# Designing a nanobody against a bacterial integron gene cassette protein

The target, an integron gene cassette protein from bacteria: MKVKDRYWQAENSIRFANPEKATRPLLCEPKVSEDGVRIRLWLRNLAEGTGAGGAIVLLSRHEAAVLANAIDTRSNWIGEKTSDMPRIGVSVTETSTIIRFMECEGAGHIALPLADGERLASWLYDMADGCWRAHCGYVPEAAK

The starting nanobody, numbered sequentially along its chain: EVQLVESGGGLVQAGGSLRLSCVASGIDLSKSGIAWYRQPPGNERDWVATIRGYIILLADSVKGRFTVSRDNAKNTLYLQMNSLEPEDTATYYCWDNKNKIWGQGTLVTVSS

This is the structural model for those sequences.
Amino acid sequence: MKVKDRYWQAENSIRFANPEKATRPLLCEPKVSEDGVRIRLWLRNLAEGTGAGGAIVLLSRHEAAVLANAIDTRSNWIGEKTSDMPRIGVSVTETSTIIRFMECEGAGHIALPLADGERLASWLYDMADGCWRAHCGYVPEAAK
Amino acid sequence: EVQLVESGGGLVQAGGSLRLSCVASGIDLSKSGIAWYRQPPGNERDWVATIRGYIILLADSVKGRFTVSRDNAKNTLYLQMNSLEPEDTATYYCWDNKNKIWGQGTLVTVSS
Repeated sequence: MKVKDRYWQAENSIRFANPEKATRPLLCEPKVSEDGVRIRLWLRNLAEGTGAGGAIVLLSRHEAAVLANAIDTRSNWIGEKTSDMPRIGVSVTETSTIIRFMECEGAGHIALPLADGERLASWLYDMADGCWRAHCGYVPEAAK
Repeated sequence: EVQLVESGGGLVQAGGSLRLSCVASGIDLSKSGIAWYRQPPGNERDWVATIRGYIILLADSVKGRFTVSRDNAKNTLYLQMNSLEPEDTATYYCWDNKNKIWGQGTLVTVSS
């Protein structure tokens, strides 16, 4: 992996505080691979180890769009469980967008204010559409 | 000013087809996400389809029967409805989530 890929991933990442549990924030970033870009959602666990704890899901760009659409349409949505990744779910209440990481080590949830849920959905659509920010004029070939 | 105007609704027999249009002004559909919703009589609005960029998503209840397309030159979104059933009877709306704007709706009635 090129050094600039790490900077590009950081430049295109967003994060959300967890109002209910400060040790479980959500970090969202695009991940470059030879086969393209996946969308990583990481419900961290800052109370464990050297900060590498929590639950991680890697979404395809299409799956990111499906998740974003579920948020925007206020649908209860549950993703598929894979051998290596948690099952992710979303629901929207009158006050919160709830993202759940289930059936995994580090399982948990984050209840985002509705405005943050909208920010997450917009970001997910941008990642799915390939609306990446350039880092010093650099965009990985896999992202094109 | 952002505006969405639906058209193409009407009365159609079960098994028939109908094409709805949503003409947008004040937004560029090639760069925006627009959704189709429908409101059956006496019920709440239900999501039908979303188009955003190259992404098209359809509700399970309409997959295989409905398709969505966009004409960027006319800034118009289309909903092609085939194999219509009486349960598809509803007022159909466009929705722009970014600006929180609904169209006025177009009524589709499917008779047996």

All structures here are predicted, and every verdict on binding is computed from their interfaces rather than measured.

## 1. N97H

What happens when histidine replaces asparagine in the binder's CDR3?

Prediction: The variant ranks lower than the starting sequence, which stays the parent sequence. Asn97 hydrogen-bonds to the target's Asp72 and packs against it. Histidine can also donate a hydrogen bond, but its ring is bulkier and may fit less easily here. The variant has no reliable pose to check this against.

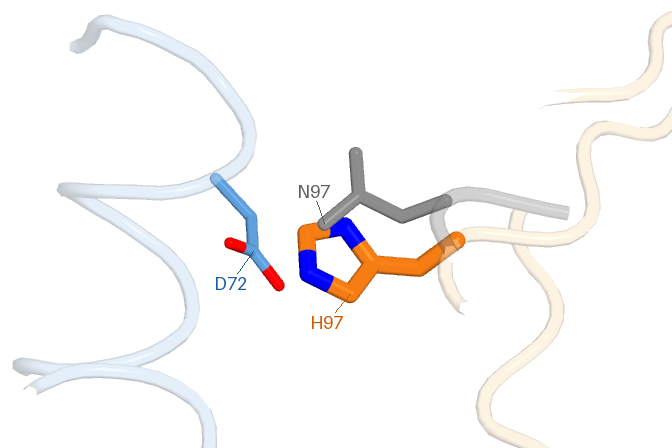
N97H beside the target's Asp72, overlaid on the parent pose, with the old side chain gray, the new one orange and target residues blue. Only one of the repeated predictions is pictured each time, with dashes for its possible hydrogen bonds; the text counts only contacts that most of the models share.

## 2. L57Q

How does glutamine compare with leucine in the binder's CDR2?

Prediction: Computed binding goes down sharply. Leu57 rests against the target's Val66 and Asn69 on a helix. Glutamine puts a polar amide where a hydrocarbon meets valine, probably a poor trade, though the model cannot place this variant with confidence.

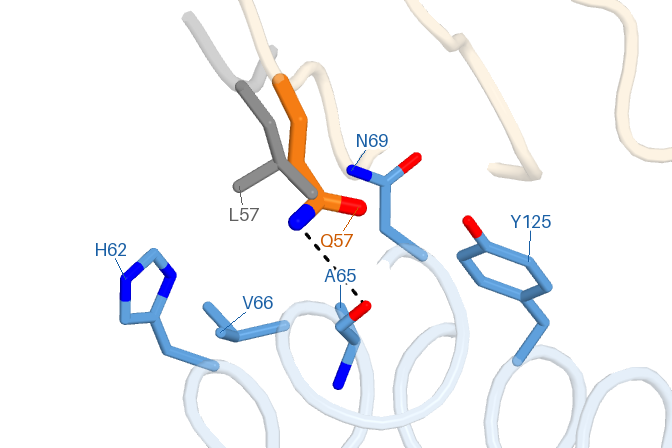
L57Q with the target's His62, Ala65, Val66, Asn69 and Tyr125.

## 3. T50I

What does isoleucine do in place of a CDR2 threonine?

Prediction: The variant ranks far lower. The binder's Thr50 makes a hydrogen bond to the target's Asn69. Isoleucine shares threonine's branched shape but is larger and has no hydroxyl. No dependable pose emerges, so the lost polar partner is only a likely explanation.

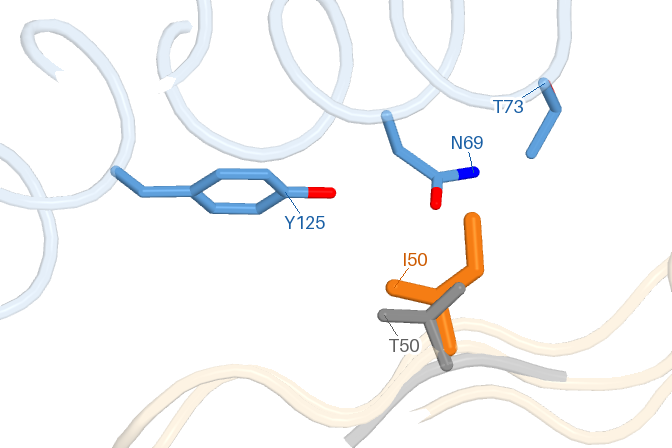
T50I overlaid on the parent pose, with the target's Asn69, Thr73 and Tyr125.

## 4. G53S

What follows when a CDR2 glycine becomes serine?

Prediction: The edit is predicted to be deleterious. The binder's Gly53 only grazes the target's Asp129. Serine could in principle offer that carboxylate a hydrogen bond, but the variant's pose is uncertain, and the contacts do not explain the decline.

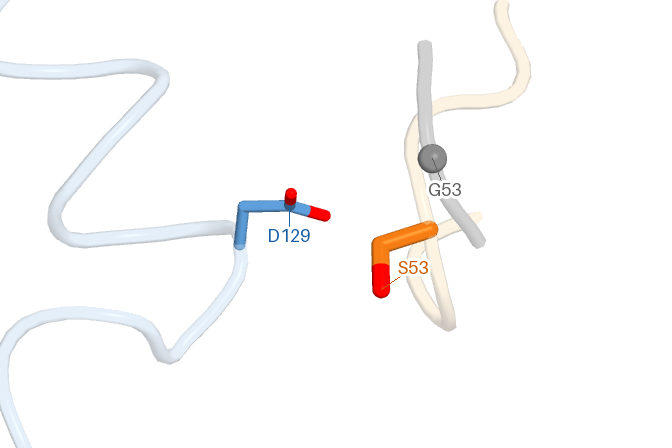
G53S near the target's Asp129.

## 5. G33R and N97H

How does an arginine in CDR1 fare together with histidine in CDR3?

Prediction: The variant comes out ahead and becomes the parent sequence, with both edits carried forward. The binder's Gly33 has no consistent contact with the target. Arg33 forms a salt bridge with the target's Asp72 and packs against both Asp72 and Tyr125. His97 keeps the hydrogen bond and packing that asparagine had with Asp72, and the binder's Tyr54 now touches the target's Arg133.

Since N97H alone ranks lower, G33R makes the difference, probably by bringing a positive charge to an acid and filling unused space. Whether histidine helps alongside it is untested.

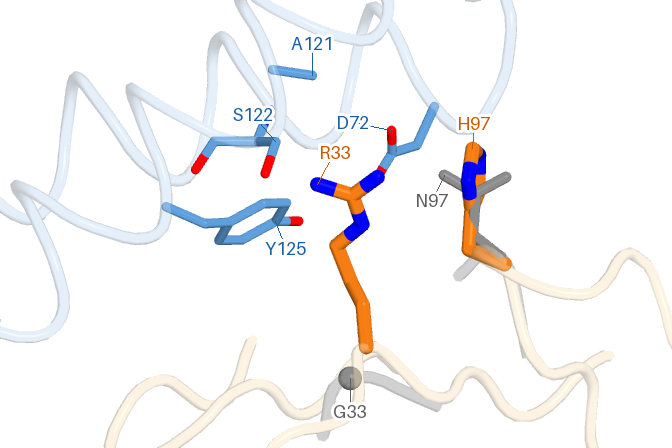
G33R and N97H with the target's Asp72, Ala121, Ser122 and Tyr125.

## 6. R52Y and G53R

What if CDR2 takes a tyrosine and moves its arginine one position along?

Prediction: Computed binding goes up, and both edits enter the parent sequence. The binder's Arg52 packs on the target's Tyr125 and forms salt bridges with Asp126 and Asp129. Tyr52 instead lays its ring against Tyr125 and Asp129 and hydrogen-bonds to Asp126. Arg53 reaches much further than glycine, packing on Asp129 and taking over that salt bridge.

There are apparent costs: Arg53 sits near the target's positively charged Arg133, and the binder's Tyr54 loses a backbone hydrogen bond to Asp129. The pair may succeed by adding aromatic packing while retaining a charge partner, but neither edit can be credited alone.

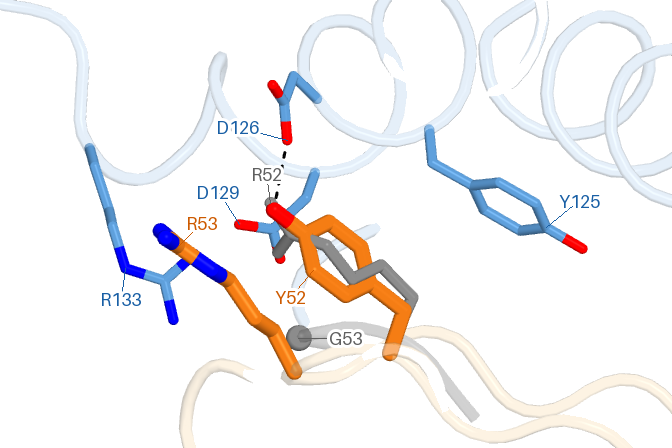
R52Y and G53R with the target's Tyr125, Asp126, Asp129 and Arg133.

## 7. I55V

What is the effect of trimming one carbon from a CDR2 isoleucine?

Prediction: The variant ranks higher, so Val55 joins the parent sequence. The binder's Ile55 touches the target's Ala65, Tyr125, Ala128 and Asp129. Valine gives up Ala65 but keeps the others, and the backbone hydrogen bond from the binder's Tyr54 to Asp129 returns. The smaller side chain may let the loop settle more comfortably against the helix.

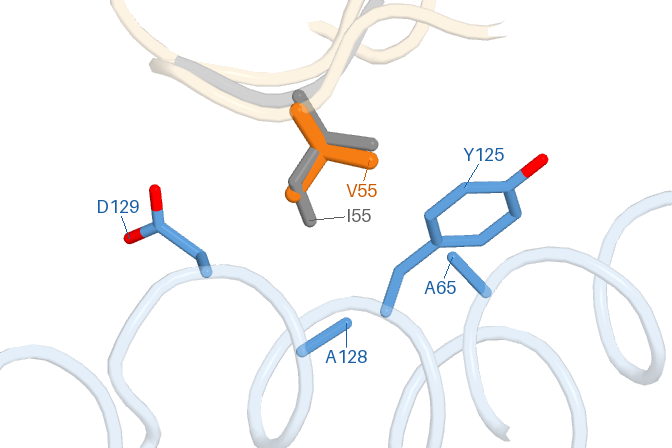
I55V with the target's Ala65, Tyr125, Ala128 and Asp129.

## 8. L57W

How does tryptophan fare at the binder's position 57?

Prediction: It falls far behind, and leucine stays. In the parent sequence, Leu57 now contacts the target's Ala65, Val66, Asn69 and Tyr125, linking two helical stretches. Tryptophan is also hydrophobic, but its rigid double ring is probably too large for this spot. The variant's own placement is unreliable.

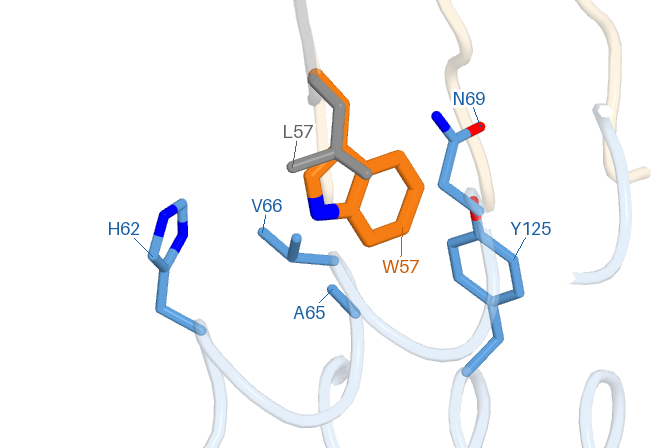
L57W overlaid on the parent pose, with the target's His62, Ala65, Val66, Asn69 and Tyr125.

## 9. R53F and L57R

What happens with phenylalanine at position 53 and arginine at position 57 of CDR2?

Prediction: The pair is predicted to be strongly deleterious, and no trustworthy pose results. In the parent sequence, Arg53 packs against the target's Asp129, though the salt bridge is no longer evident. Phenylalanine removes the positive charge near that acid, while Arg57 brings a charge to the largely nonpolar patch that leucine covers. Either could be responsible, although the other replacements of Leu57 also rank far lower.

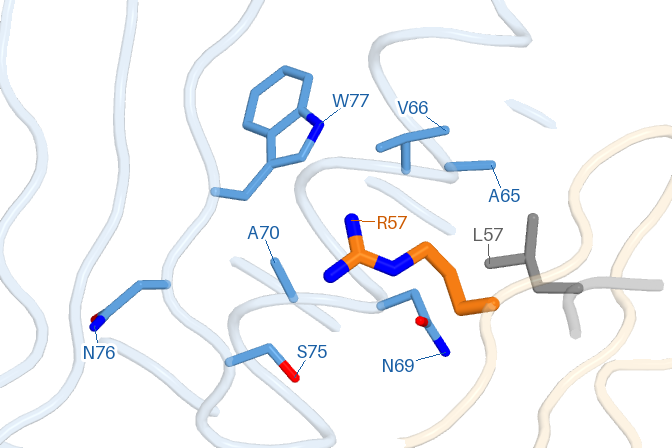
L57R with the target's Ala65, Val66, Asn69, Ala70, Ser75, Asn76 and Trp77.

## 10. Y54T

What does exchanging a CDR2 tyrosine for threonine do?

Prediction: The edit is predicted to be beneficial, and this variant becomes the parent sequence. The binder's Tyr54 holds the target's Asp129 through a backbone hydrogen bond. Thr54 keeps that bond and adds one from its side chain. A hydroxyl close to the backbone seems well placed to reach the same acid, whereas tyrosine's lies at the far end of a ring.

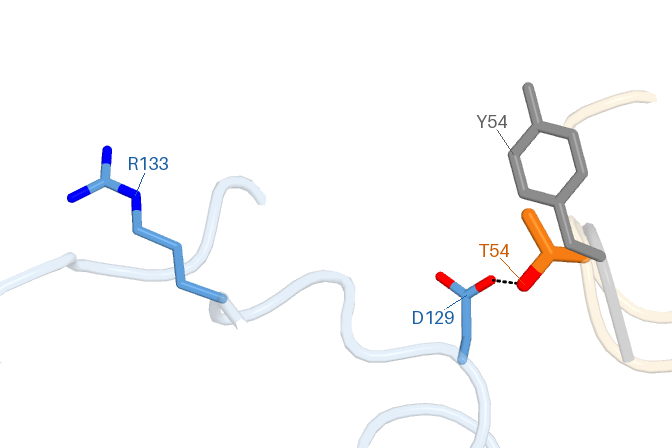
Y54T with the target's Asp129 and Arg133.

## 11. Y52R and V55F

How does the binder respond to arginine at position 52 and phenylalanine at position 55?

Prediction: The variant ranks far below the parent sequence. Arg52 forms salt bridges with the target's Asp126 and Asp129 but lacks tyrosine's packing on Tyr125 and Asp126. Phe55 keeps valine's contacts and adds the target's Ala65. Further away, the binder's Arg33 loses a hydrogen bond to the target's Ser122, and His97 loses its bond to Asp72. The edits may together shift the binder, so that new salt bridges come at the expense of overall fit.

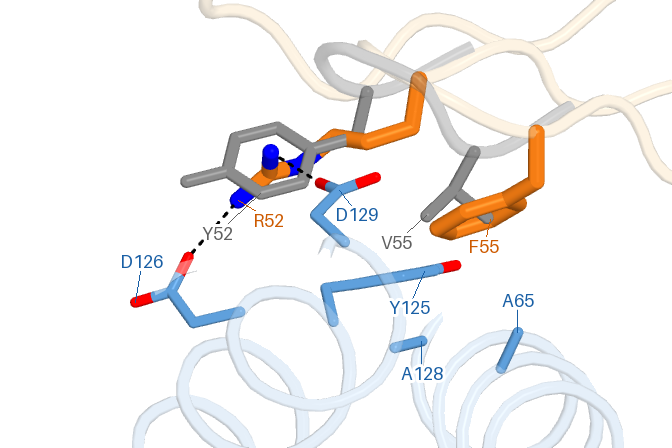
V55F and Y52R with the target's Ala65, Tyr125, Asp126, Ala128 and Asp129.

## 12. Y52Q and V55I

What about glutamine and isoleucine at those same binder positions?

Prediction: Computed binding drops steeply. Gln52 touches only the target's Tyr125, losing the hydrogen bond to Asp126 and the packing on both aspartates. Ile55 gains the target's Ala65 but leaves Tyr125. The binder's Arg53 picks up a salt bridge with Asp129 and a contact with the target's Cys131, which evidently do not compensate. Both edits may contribute, since isoleucine has already ranked below valine.

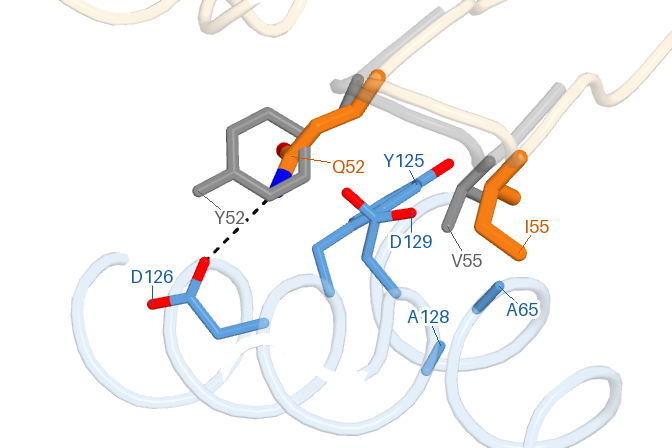
V55I and Y52Q with the target's Ala65, Tyr125, Asp126, Ala128 and Asp129.

## 13. Y52G

What happens when the binder's position 52 has no side chain?

Prediction: The variant comes out far behind. Gly52 merely brushes the target's Asp129, and the ring packing and the hydrogen bond to Asp126 disappear. The binder's Val55 trades Tyr125 and Asp129 for the target's Ala65, and Arg33 loses its bond to Ser122, although Arg53 gains a backbone hydrogen bond to Asp129. This single edit suggests that Tyr52 both grips the target and helps position other binder residues.

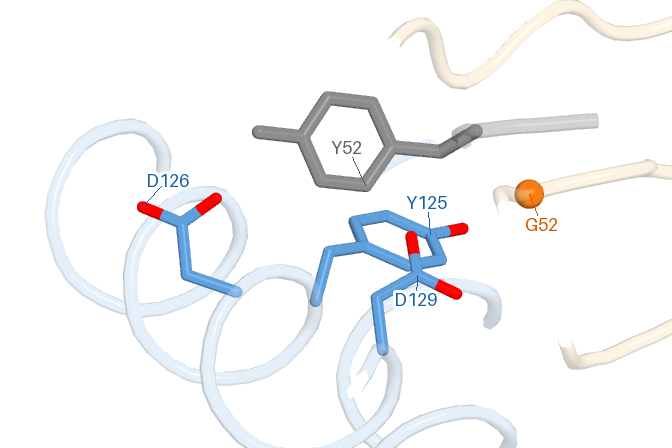
Y52G with the target's Tyr125, Asp126 and Asp129.

## 14. Y52W and V55I

How does tryptophan at position 52 fare with isoleucine at position 55?

Prediction: This variant ranks much lower than the parent sequence. The binder's Trp52 packs on the target's Tyr125 and hydrogen-bonds to its backbone, but loses tyrosine's contacts with Asp126 and Asp129. Ile55 again swaps Tyr125 for the target's Ala65, and the binder's Arg53 gains a salt bridge with Asp129. Tyrosine's particular shape and hydroxyl may matter more than aromaticity alone, though the second edit clouds that inference.

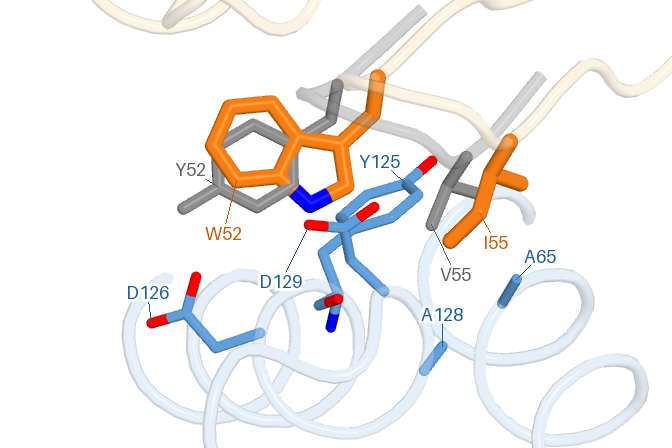
V55I and Y52W with the target's Ala65, Tyr125, Asp126, Ala128 and Asp129.

## 15. V55L

How does leucine compare with valine at the binder's position 55?

Prediction: Computed binding goes down, so valine stays. Leu55 still packs on the target's Ala128 and Asp129 but no longer on Tyr125. Leucine is longer and branches further from the backbone. Together with the isoleucine comparison, this suggests that the site suits a compact hydrophobic side chain.

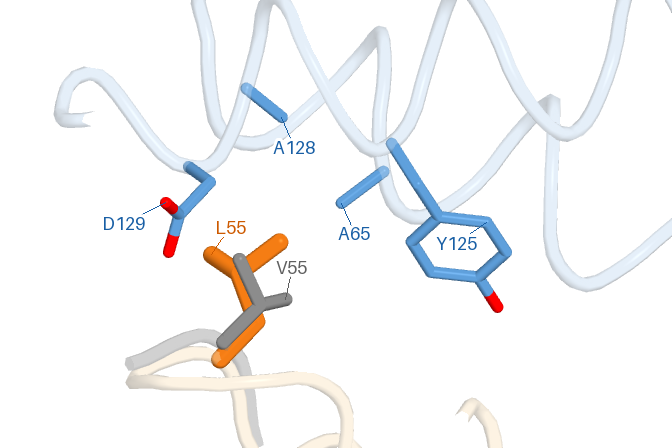
V55L with the target's Ala65, Tyr125, Ala128 and Asp129.

## 16. T54E and K100S

What results from glutamate in CDR2 combined with serine in CDR3?

Prediction: The pair is predicted to be deleterious. The binder's Glu54 keeps the backbone hydrogen bond to the target's Asp129 but loses the side-chain one, and it brings one acid near another. Ser100 has no lasting target contact, whereas Lys100 forms a salt bridge with the target's Glu118. The binder's His97 also loses its hydrogen bond to Asp72. Any of these changes could contribute.

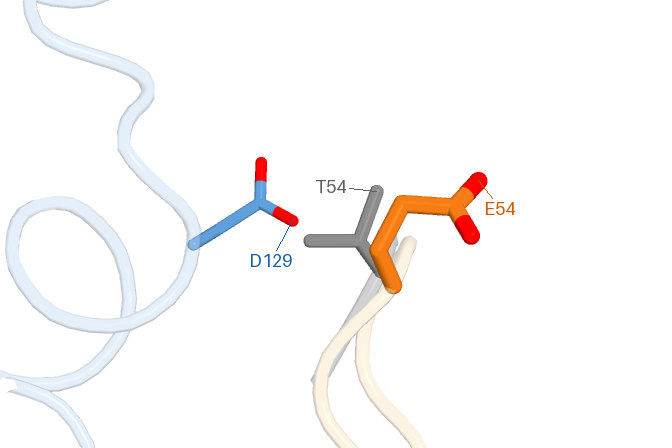
T54E beside the target's Asp129.

## 17. T54L and K100R

What about leucine and arginine at those two binder positions?

Prediction: The variant comes out behind, and neither edit is kept. Arg100 preserves the salt bridge with the target's Glu118. Leu54 retains the backbone hydrogen bond to the target's Asp129 but has no hydroxyl to make the other. That missing bond is a plausible cause, although the edits are not tested separately.

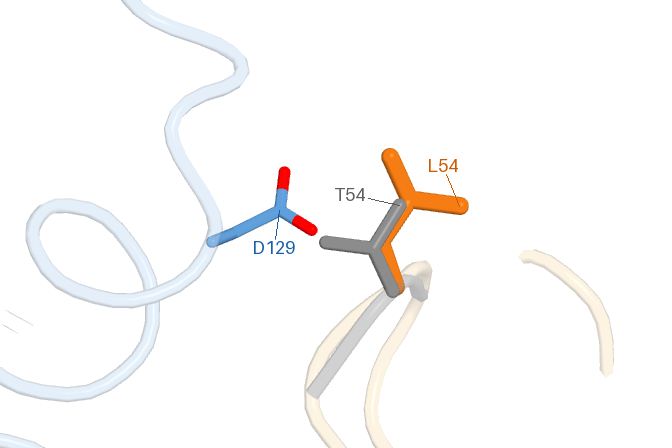
T54L beside the target's Asp129.

## The best design and what the target wants

The best design is variant 10, which carries G33R, R52Y, G53R, Y54T, I55V and N97H. It ranks far higher than the starting nanobody, and its interface is predicted with confidence.

Its sequence: EVQLVESGGGLVQAGGSLRLSCVASGIDLSKSRIAWYRQPPGNERDWVATIYRTVILLADSVKGRFTVSRDNAKNTLYLQMNSLEPEDTATYYCWDHKNKIWGQGTLVTVSS

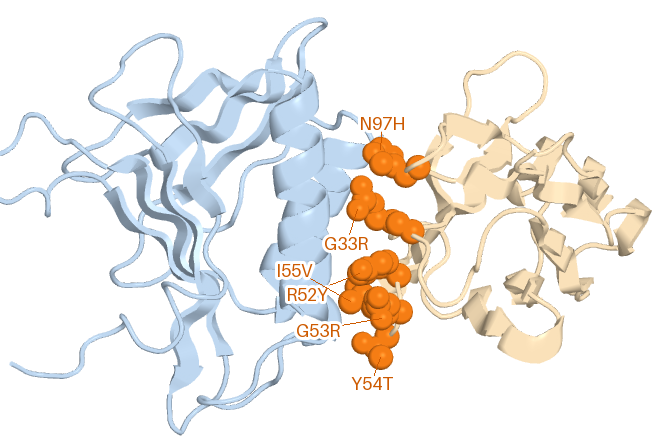
The final complex, with the target pale blue, the binder pale orange and the side chains that differ from the start as orange spheres.

The predictions favor a binder that combines close packing on the target's helices with hydrogen-bond donors and positive charges for their acidic residues.

Along the target's Ala65 to Thr73, they favor leucine at binder position 57, which also reaches Tyr125, and threonine at 50 as a partner for Asn69. The framework's Trp47, never varied, packs on Asn69 and Thr73. Arginine at 33 ties the two helical stretches together, pairing with Asp72, hydrogen-bonding to Ser122 and packing on Tyr125. His97 also bonds to Asp72, but comes out ahead only in company with Arg33.

Along the target's Glu118 to Asp129, the predictions favor tyrosine at binder position 52 for its ring and hydroxyl, threonine at 54 to hold Asp129 through both backbone and side chain, and a compact valine at 55. Arg53 lies against Asp129 and Lys100 pairs with Glu118, though neither contribution is isolated.

The predictions argue against polar, charged or very bulky replacements for Leu57, losing the hydroxyl at 50 or 54, enlarging Val55, and replacing Tyr52. They also caution against judging an edit by one new contact, since several variants gain a salt bridge and still rank far lower.